Student: What is the target, and how does the starting design sit on it?

The target is a general stress protein with an FMN-binding split barrel domain: MHLKEKIATIIQGQRTGVLSTVRNDKPHSAFMMFFHEDFVLYVATDRNSKKITDIKKNSNVHVLLGREGKKLDEDYIEVEGIASIEEDQTLKNKFWTNSLKRWLLGAEDPNYVLIKINPDTIYYIDSAGTTEPEFLRL

The starting design is an 88-residue minibinder: SSSSEEEANKEELEDALSELLEIIDEYLQVDPDDEEEREALYRELVAMKRRALEALERVDYDSLPPRVRVFLRAALSFVRSLEEQRAQ

Co-folded model of the target and the binder:
Amino acid sequence: MHLKEKIATIIQGQRTGVLSTVRNDKPHSAFMMFFHEDFVLYVATDRNSKKITDIKKNSNVHVLLGREGKKLDEDYIEVEGIASIEEDQTLKNKFWTNSLKRWLLGAEDPNYVLIKINPDTIYYIDSAGTTEPEFLRL
Amino acid sequence: SSSSEEEANKEELEDALSELLEIIDEYLQVDPDDEEEREALYRELVAMKRRALEALERVDYDSLPPRVRVFLRAALSFVRSLEEQRAQ
Repeated sequence: MHLKEKIATIIQGQRTGVLSTVRNDKPHSAFMMFFHEDFVLYVATDRNSKKITDIKKNSNVHVLLGREGKKLDEDYIEVEGIASIEEDQTLKNKFWTNSLKRWLLGAEDPNYVLIKINPDTIYYIDSAGTTEPEFLRL
Repeated sequence: SSSSEEEANKEELEDALSELLEIIDEYLQVDPDDEEEREALYRELVAMKRRALEALERVDYDSLPPRVRVFLRAALSFVRSLEEQRAQ
């Protein structure tokens, strides 16, 4: 299986991963649900969240995403990318799920925004612990 | 007993962490209006956090792969934040 197909399989099969942002020159990480279009990742959040503040000051982000999240000895990817704030209502409606009611009132909540993550480099790390991770530049 | 025991302890921690990550994924996807399922998942999160912390006591943290350390810290922080919200 080609590298691009292996990466796509992880992105398509896994919704939960770790988003890391820079805050006061330090990494801050949180579990997020990820949505996607092709290799572009999205996270639904509140516009007043600390992650939005982080991204406005430093748009560099890192994503750690496993195949299914069931075992840590499975393959995973690391995404290095640039984050921006996406407010397009069509995309917000597309990614809306009732689980987001934990934070937001509904798909038309004025506080509902998407963090759009444009990948620069995606590293594929298999569970066998190869010496060099494969990577895809985008 | 040292090398084999160390691998067994790490495997136990990684199994507990993998289960915790699966439950976090389910919790993040549950409809919050389904209170019975949400509460059942919350109880599982707390129980699995306890199991992961107990397993962690037998492991040299610095010997864990970097990805395991990232997932572990994020998962424990996630459950702690939920516990704090309920205490308020």

Tutor: The binder's first and third helices lie against the target. Binder L21, I24, F71 and A74 gather around target F31, while binder E14, L17 and V68 meet the loop residue L72. The end of the first helix and the following loop reach target N98 to R102. All structures and outcomes here are computer predictions, not measurements.

Student: What does Q to E at position 85 do?

Tutor: Q85, in the third helix, has no lasting contact with the target. The mutation is predicted to be harmless, and the rank hardly moves. E85 makes no contact either, and the starting design remains the baseline, the best so far.

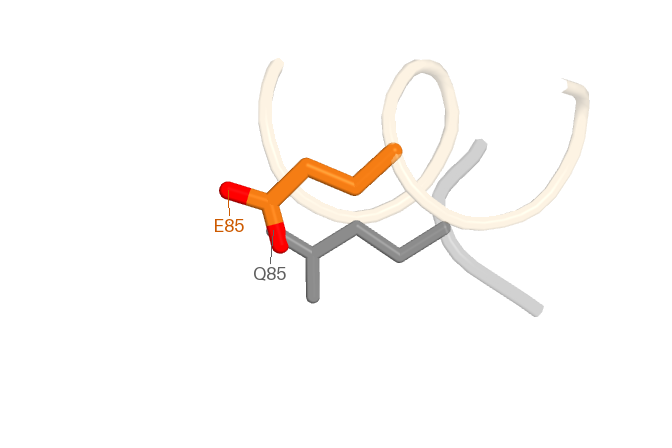
Q to E at position 85, with no target residue near enough to draw; close-ups show old side chains in gray, new ones in orange and target residues in blue. The close-ups each come from a single predicted structure, whose polar contacts are dashed; the text counts only contacts that most of the models share.

Student: What about E to Q at position 14, D to E at 15, D to N at 33 and R to I at 67?

Tutor: E14 rests on target L72, D15 grazes K71, and D33 forms a salt bridge with K101. Binder R67 lies against target Y76 and hydrogen-bonds to the L72 backbone. This design ranks lower, with no reliable placement on the target. Isoleucine cannot make that hydrogen bond and asparagine lacks the charge for a salt bridge, but no single mutation can be blamed.

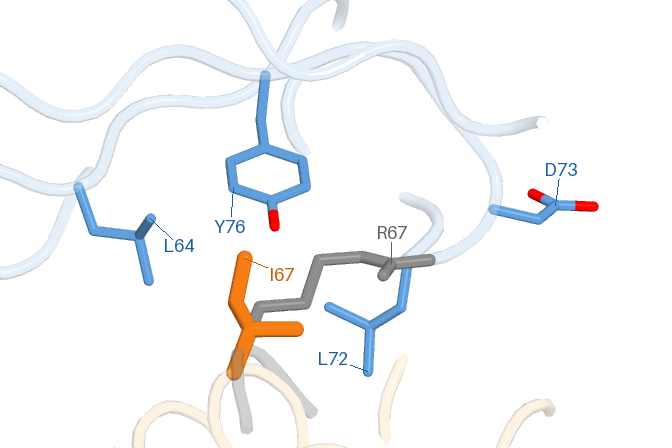
R to I at position 67, with target L64, L72, D73 and Y76.

Student: And L to I at position 28, V to G at 30, V to I at 70 and A to G at 75?

Tutor: L28 contacts target M33, and its backbone bonds to S99 and R102. V30 brushes those last two, V70 sits on target V18 and L64, and A75 skims target F31. Predicted affinity increases, and this becomes the baseline.

I28 and I70 keep the same hydrophobic partners. Binder Q29 gains hydrogen bonds to target T16 and S99, and binder P32 reaches N98, although the D33 salt bridge goes. Glycine may let the loop settle differently, but the credit belongs to the group.

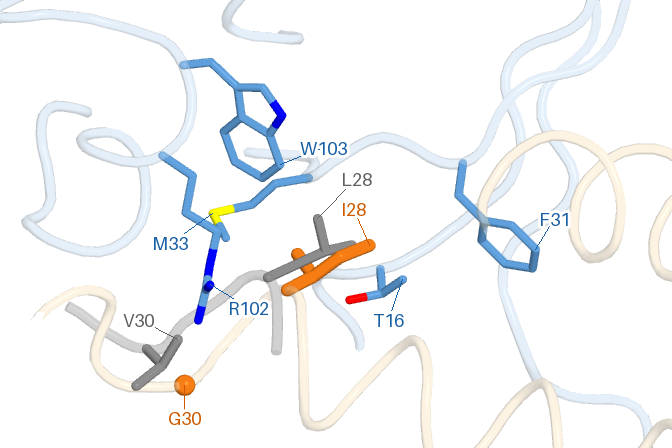
L to I at position 28 and V to G at 30, with target T16, F31, M33, R102 and W103.

Student: How about F to L at position 71 with A to L at 74?

Tutor: F71 spans target V18, F31, L64 and R67, while A74 nestles against target V18, S29, A30 and F31. The modelled interaction gets weaker. L71 keeps only L64, L74 loses A30, and binder I70 comes off V18 and L64. Leucine may be too small for one site and too bulky for the other.

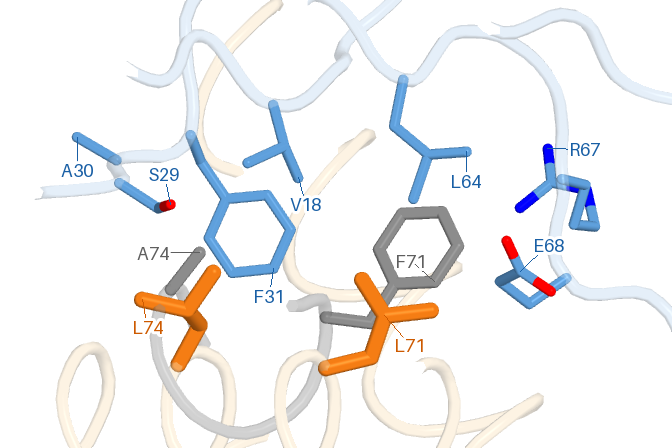
F to L at position 71 and A to L at 74, with target V18, S29, A30, F31, L64, R67 and E68.

Student: Take D to A at position 25, E to Q at 44, F to E at 71 and R to K at 73.

Tutor: D25 hydrogen-bonds to target T16, F71 covers the hydrophobic patch around V18, R73 grazes target P27 and S29, and E44 has no regular partner. The design is inferior by the score. A25 touches target T16 and E68 without that hydrogen bond. E71 pairs with target R67 but leaves V18 and F31. Either loss could matter.

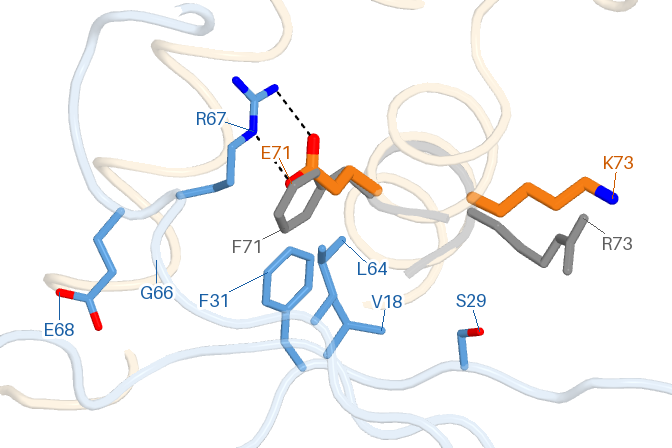
F to E at position 71 and R to K at 73, with target V18, S29, F31, L64 and G66 to E68.

Student: What if the only mutation is F to E at position 71?

Tutor: The baseline's ring still touches target V18, F31, L64 and R67. This design ranks lower, so the mutation is enough to do harm in the model. E71 retains L64 and forms a salt bridge with target R67, which apparently cannot repay the lost hydrophobic packing. The binder's own R67 also ends up near that like-charged arginine.

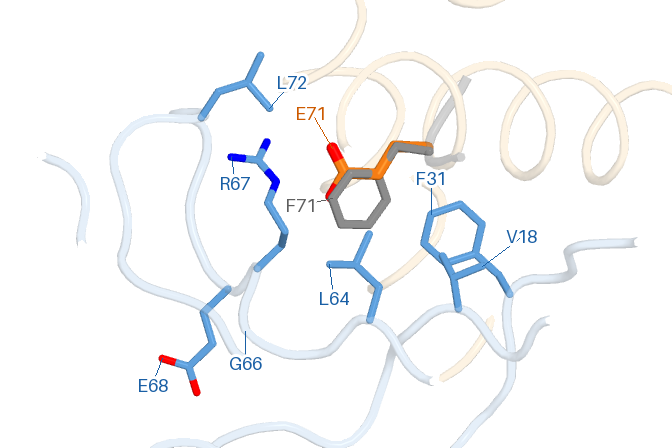
F to E at position 71, with target V18, F31, L64, G66 to E68 and L72.

Student: What does Q to E at position 85 do on the present baseline?

Tutor: Q85 again has no steady partner. Here the mutation is predicted to be helpful and is carried forward. E85 stays clear of the target, while binder L21 gains target L72 and binder F71 gains Y76. Local contacts don't explain this, or why the same mutation was neutral earlier.

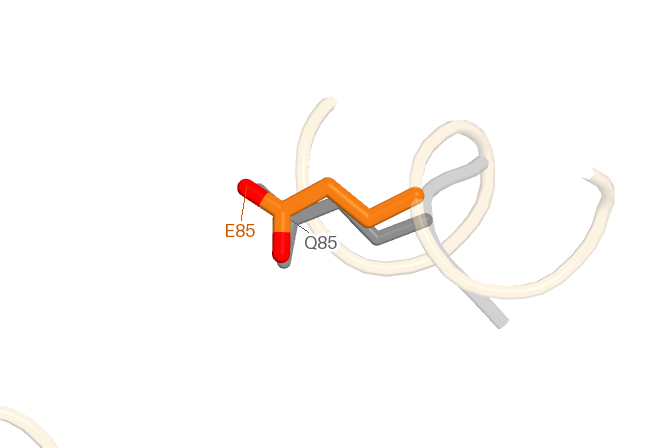
Q to E at position 85, with no target residue within drawing range.

Student: And D to L at position 31?

Tutor: Binder D31, in the loop, only brushes target N98. Predicted affinity decreases. L31 leans on target R102, but binder P32 loses N98 and S99, and binder L21 loses L72. The new side chain may pull the loop out of position.

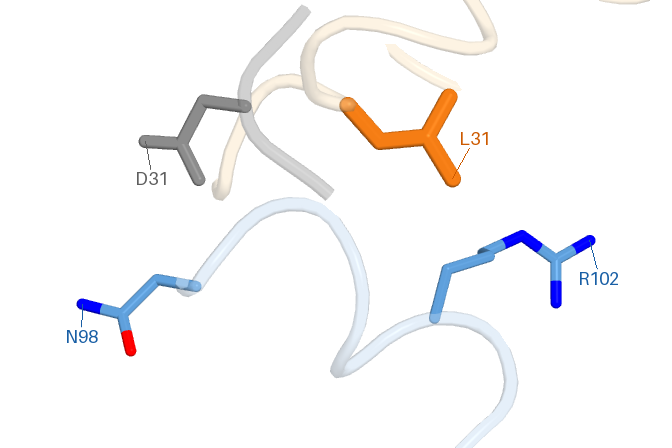
D to L at position 31, with target N98 and R102.

Student: What happens with I to V at position 28 and V to I at 68?

Tutor: I28 presses on target M33 and bonds through its backbone to R102, while V68 now has no persistent contact. The design ranks far lower. I68 reaches target L72, but V28 merely skims T16, M33, S99 and W103. Binder L21 and D25 also lose target L72 and K70, respectively. Valine, one carbon shorter, may underfill its site.

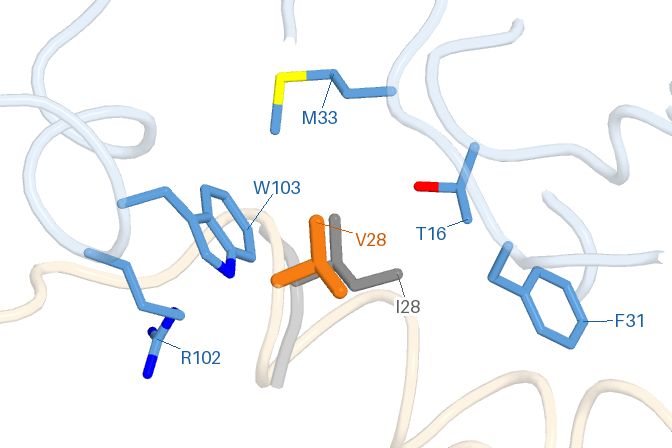
I to V at position 28, with target T16, F31, M33, R102 and W103.

Student: Suppose I to V at position 28 comes with Q to M at 29.

Tutor: Beside I28 and its M33 contact, Q29 hydrogen-bonds to target Q14 and T16. The modelled interaction gets much weaker. Both new residues touch target M33, but methionine cannot replace glutamine's side-chain bonds, and the same L21 and D25 contacts disappear. Valine at 28 is common to both steep drops, which makes it suspect, though it never appears alone.

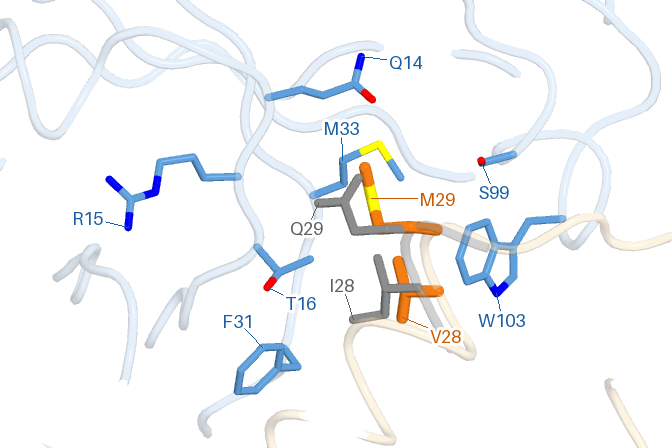
I to V at position 28 and Q to M at 29, with target Q14 to T16, F31, M33, S99 and W103.

Student: How does F to E at position 71 fare with E85 present?

Tutor: F71 now contacts target V18, F31, L64, L72 and Y76. The mutation is predicted to be very harmful. E71 holds only target L64 and R67, and neighboring binder I70 loses L64. The ring seems to tie the strand surface to the target's loop, which glutamate does not do.

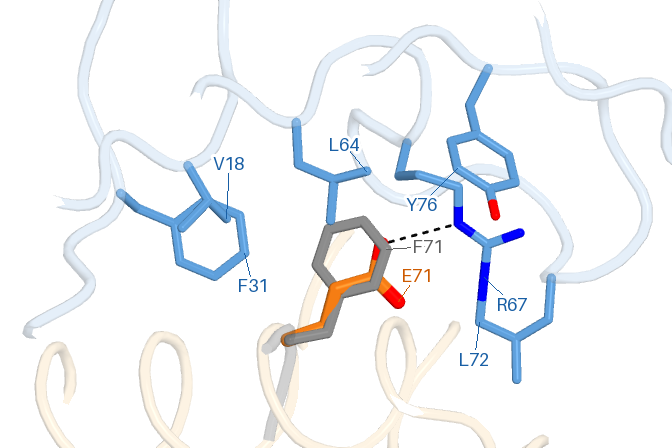
F to E at position 71, with target V18, F31, L64, R67, L72 and Y76.

Student: What about L to I at position 21 with E to S at 22?

Tutor: L21 lies against target F31, K70 and L72, and E22 just reaches K70. This design is superior by the score and becomes the baseline. I21 keeps F31 and L72, and S22 settles against K70. Binder I28 gains target F31, and the G30 backbone bonds to S99. The first helix may seat more snugly, though the two mutations can't be separated.

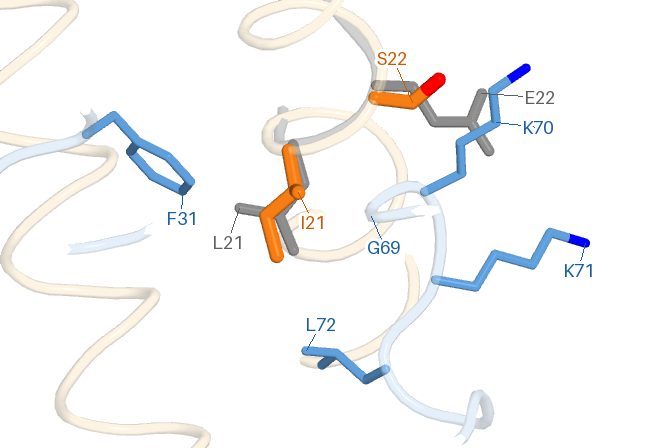
L to I at position 21 and E to S at 22, with target F31 and G69 to L72.

Student: And F to E at position 71 in that setting?

Tutor: F71 rests on target V18, F31, L64 and L72. Predicted affinity decreases. E71 keeps L64 alone, and binder L17 and I21 lose L72, suggesting that the ring also supports the first helix's packing.

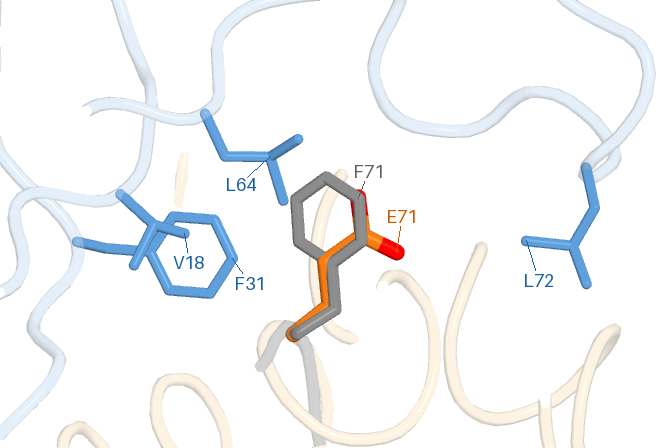
F to E at position 71, with target V18, F31, L64 and L72.

Student: What comes of S to V at position 18?

Tutor: S18, in the first helix, touches target K71. The design ranks lower. Binder V18 contacts target L72 instead. A small polar residue may suit the edge of this loop better, since it can bond to exposed backbone, as S18 does in the starting design.

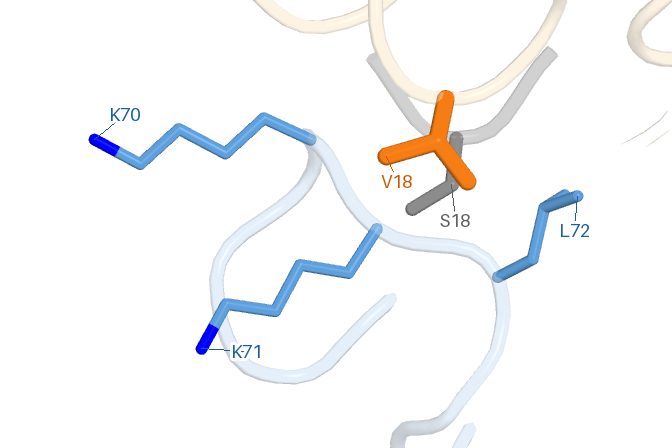
S to V at position 18, with target K70, K71 and L72.

Student: How about S to H at position 22 with G to E at 75?

Tutor: S22 sits against target K70, and G75 lightly touches target F31. The design is far inferior by the score, and the model finds no convincing arrangement for the complex. Both mutations add bulk close to the target, and one puts a charge near an aromatic ring, so either might disrupt the fit.

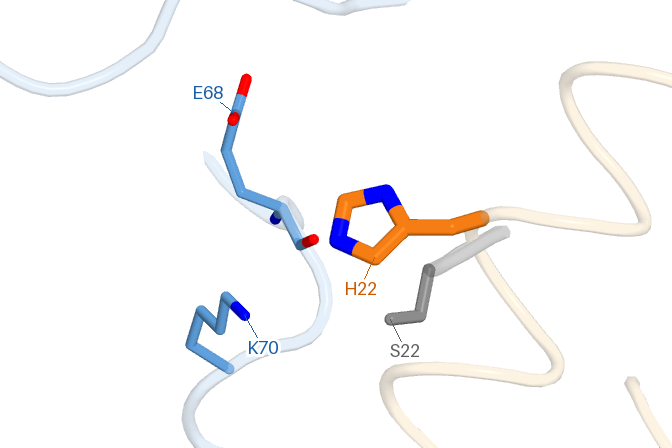
S to H at position 22, with target E68 and K70.

Student: What about S to L at position 1 with D to E at 15?

Tutor: Neither S1, at the chain's tip, nor D15, in the first helix, holds a contact with the target. The modelled interaction gets stronger, and both mutations join the baseline. The new residues make no steady contacts either. Glutamate generally favors helices more than aspartate does, but the interface offers no explanation.

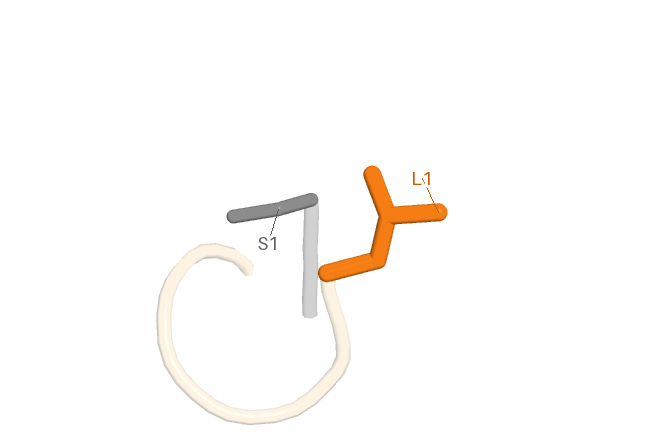
S to L at position 1, with no target residue close enough to show.

Student: And F to E at position 71 on this baseline?

Tutor: F71 touches target V18, F31, L64, L72 and Y76. The mutation is predicted to be harmful. E71 contacts L64 and forms the salt bridge with target R67, while binder S18 and I21 lose contacts along target K70 to L72. Again, a charge pair seems a poor substitute for a broad hydrophobic surface.

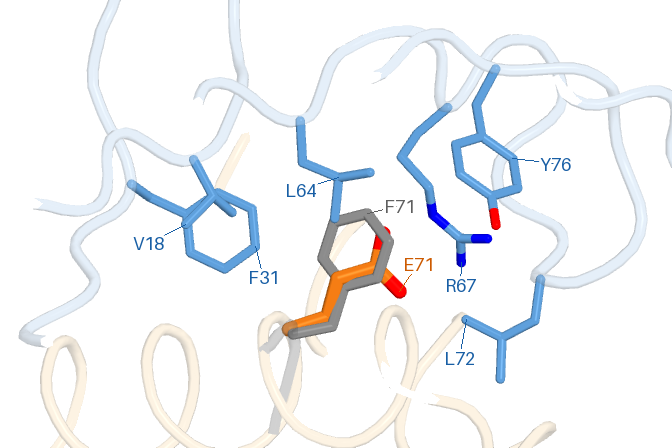
F to E at position 71, with target V18, F31, L64, R67, L72 and Y76.

Student: What does G to D at position 30 do with A to M at 74?

Tutor: The G30 backbone bonds to target S99, and A74 fits against target V18, S29, A30 and F31. Predicted affinity decreases sharply, and the binder has no dependable position. Methionine may overfill that close-fitting site, as leucine may have earlier, or aspartate may disturb the loop.

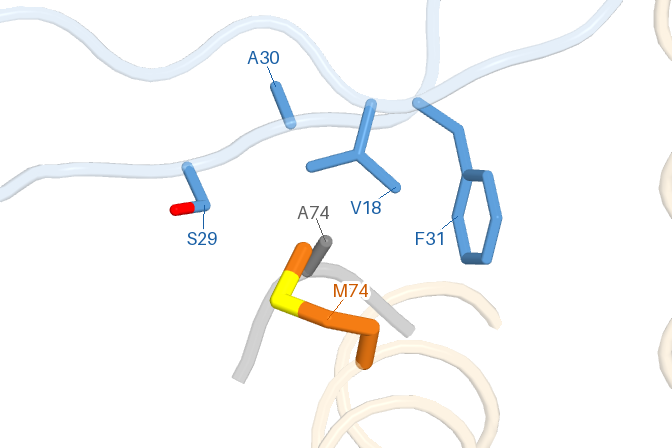
A to M at position 74, with target V18, S29, A30 and F31.

Student: Which design is best overall?

Tutor: The one carrying L1, E15, I21, S22, I28, G30, I70, G75 and E85. It ranks far higher than the start, and its interface is predicted with confidence: LSSSEEEANKEELEEALSELISIIDEYIQGDPDDEEEREALYRELVAMKRRALEALERVDYDSLPPRVRIFLRAGLSFVRSLEEERAQ

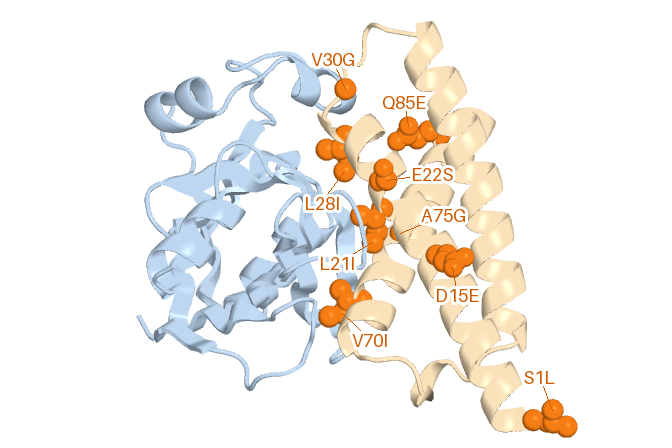
The whole final complex, with the target pale blue, the binder pale orange and side chains that differ from the start as orange spheres.

Student: So what does this target want from a binder?

Tutor: The predictions favor hydrophobic cover for target V18, F31, L64, L72 and Y76. Binder F71 is the best-supported anchor, flanked by I70 and a small A74. In the first helix, L17 and I21 meet target L72, I24 meets F31, and I28 fills the site by M33 and W103.

Around this core, they favor polar partners: binder D25 and Q29 for target T16, small S18 and S22 along the K70 to L72 loop, and binder R67 for the L72 backbone. Binder G30, D31 and P32 hold the loop against target N98 to R102.

They argue against glutamate at binder position 71, valine at 18 and leucine at 31. Less certainly, because these mutations come only in combinations, they disfavor shortening I28, enlarging A74, and removing the hydrogen-bonding side chains at 25, 29 and 67.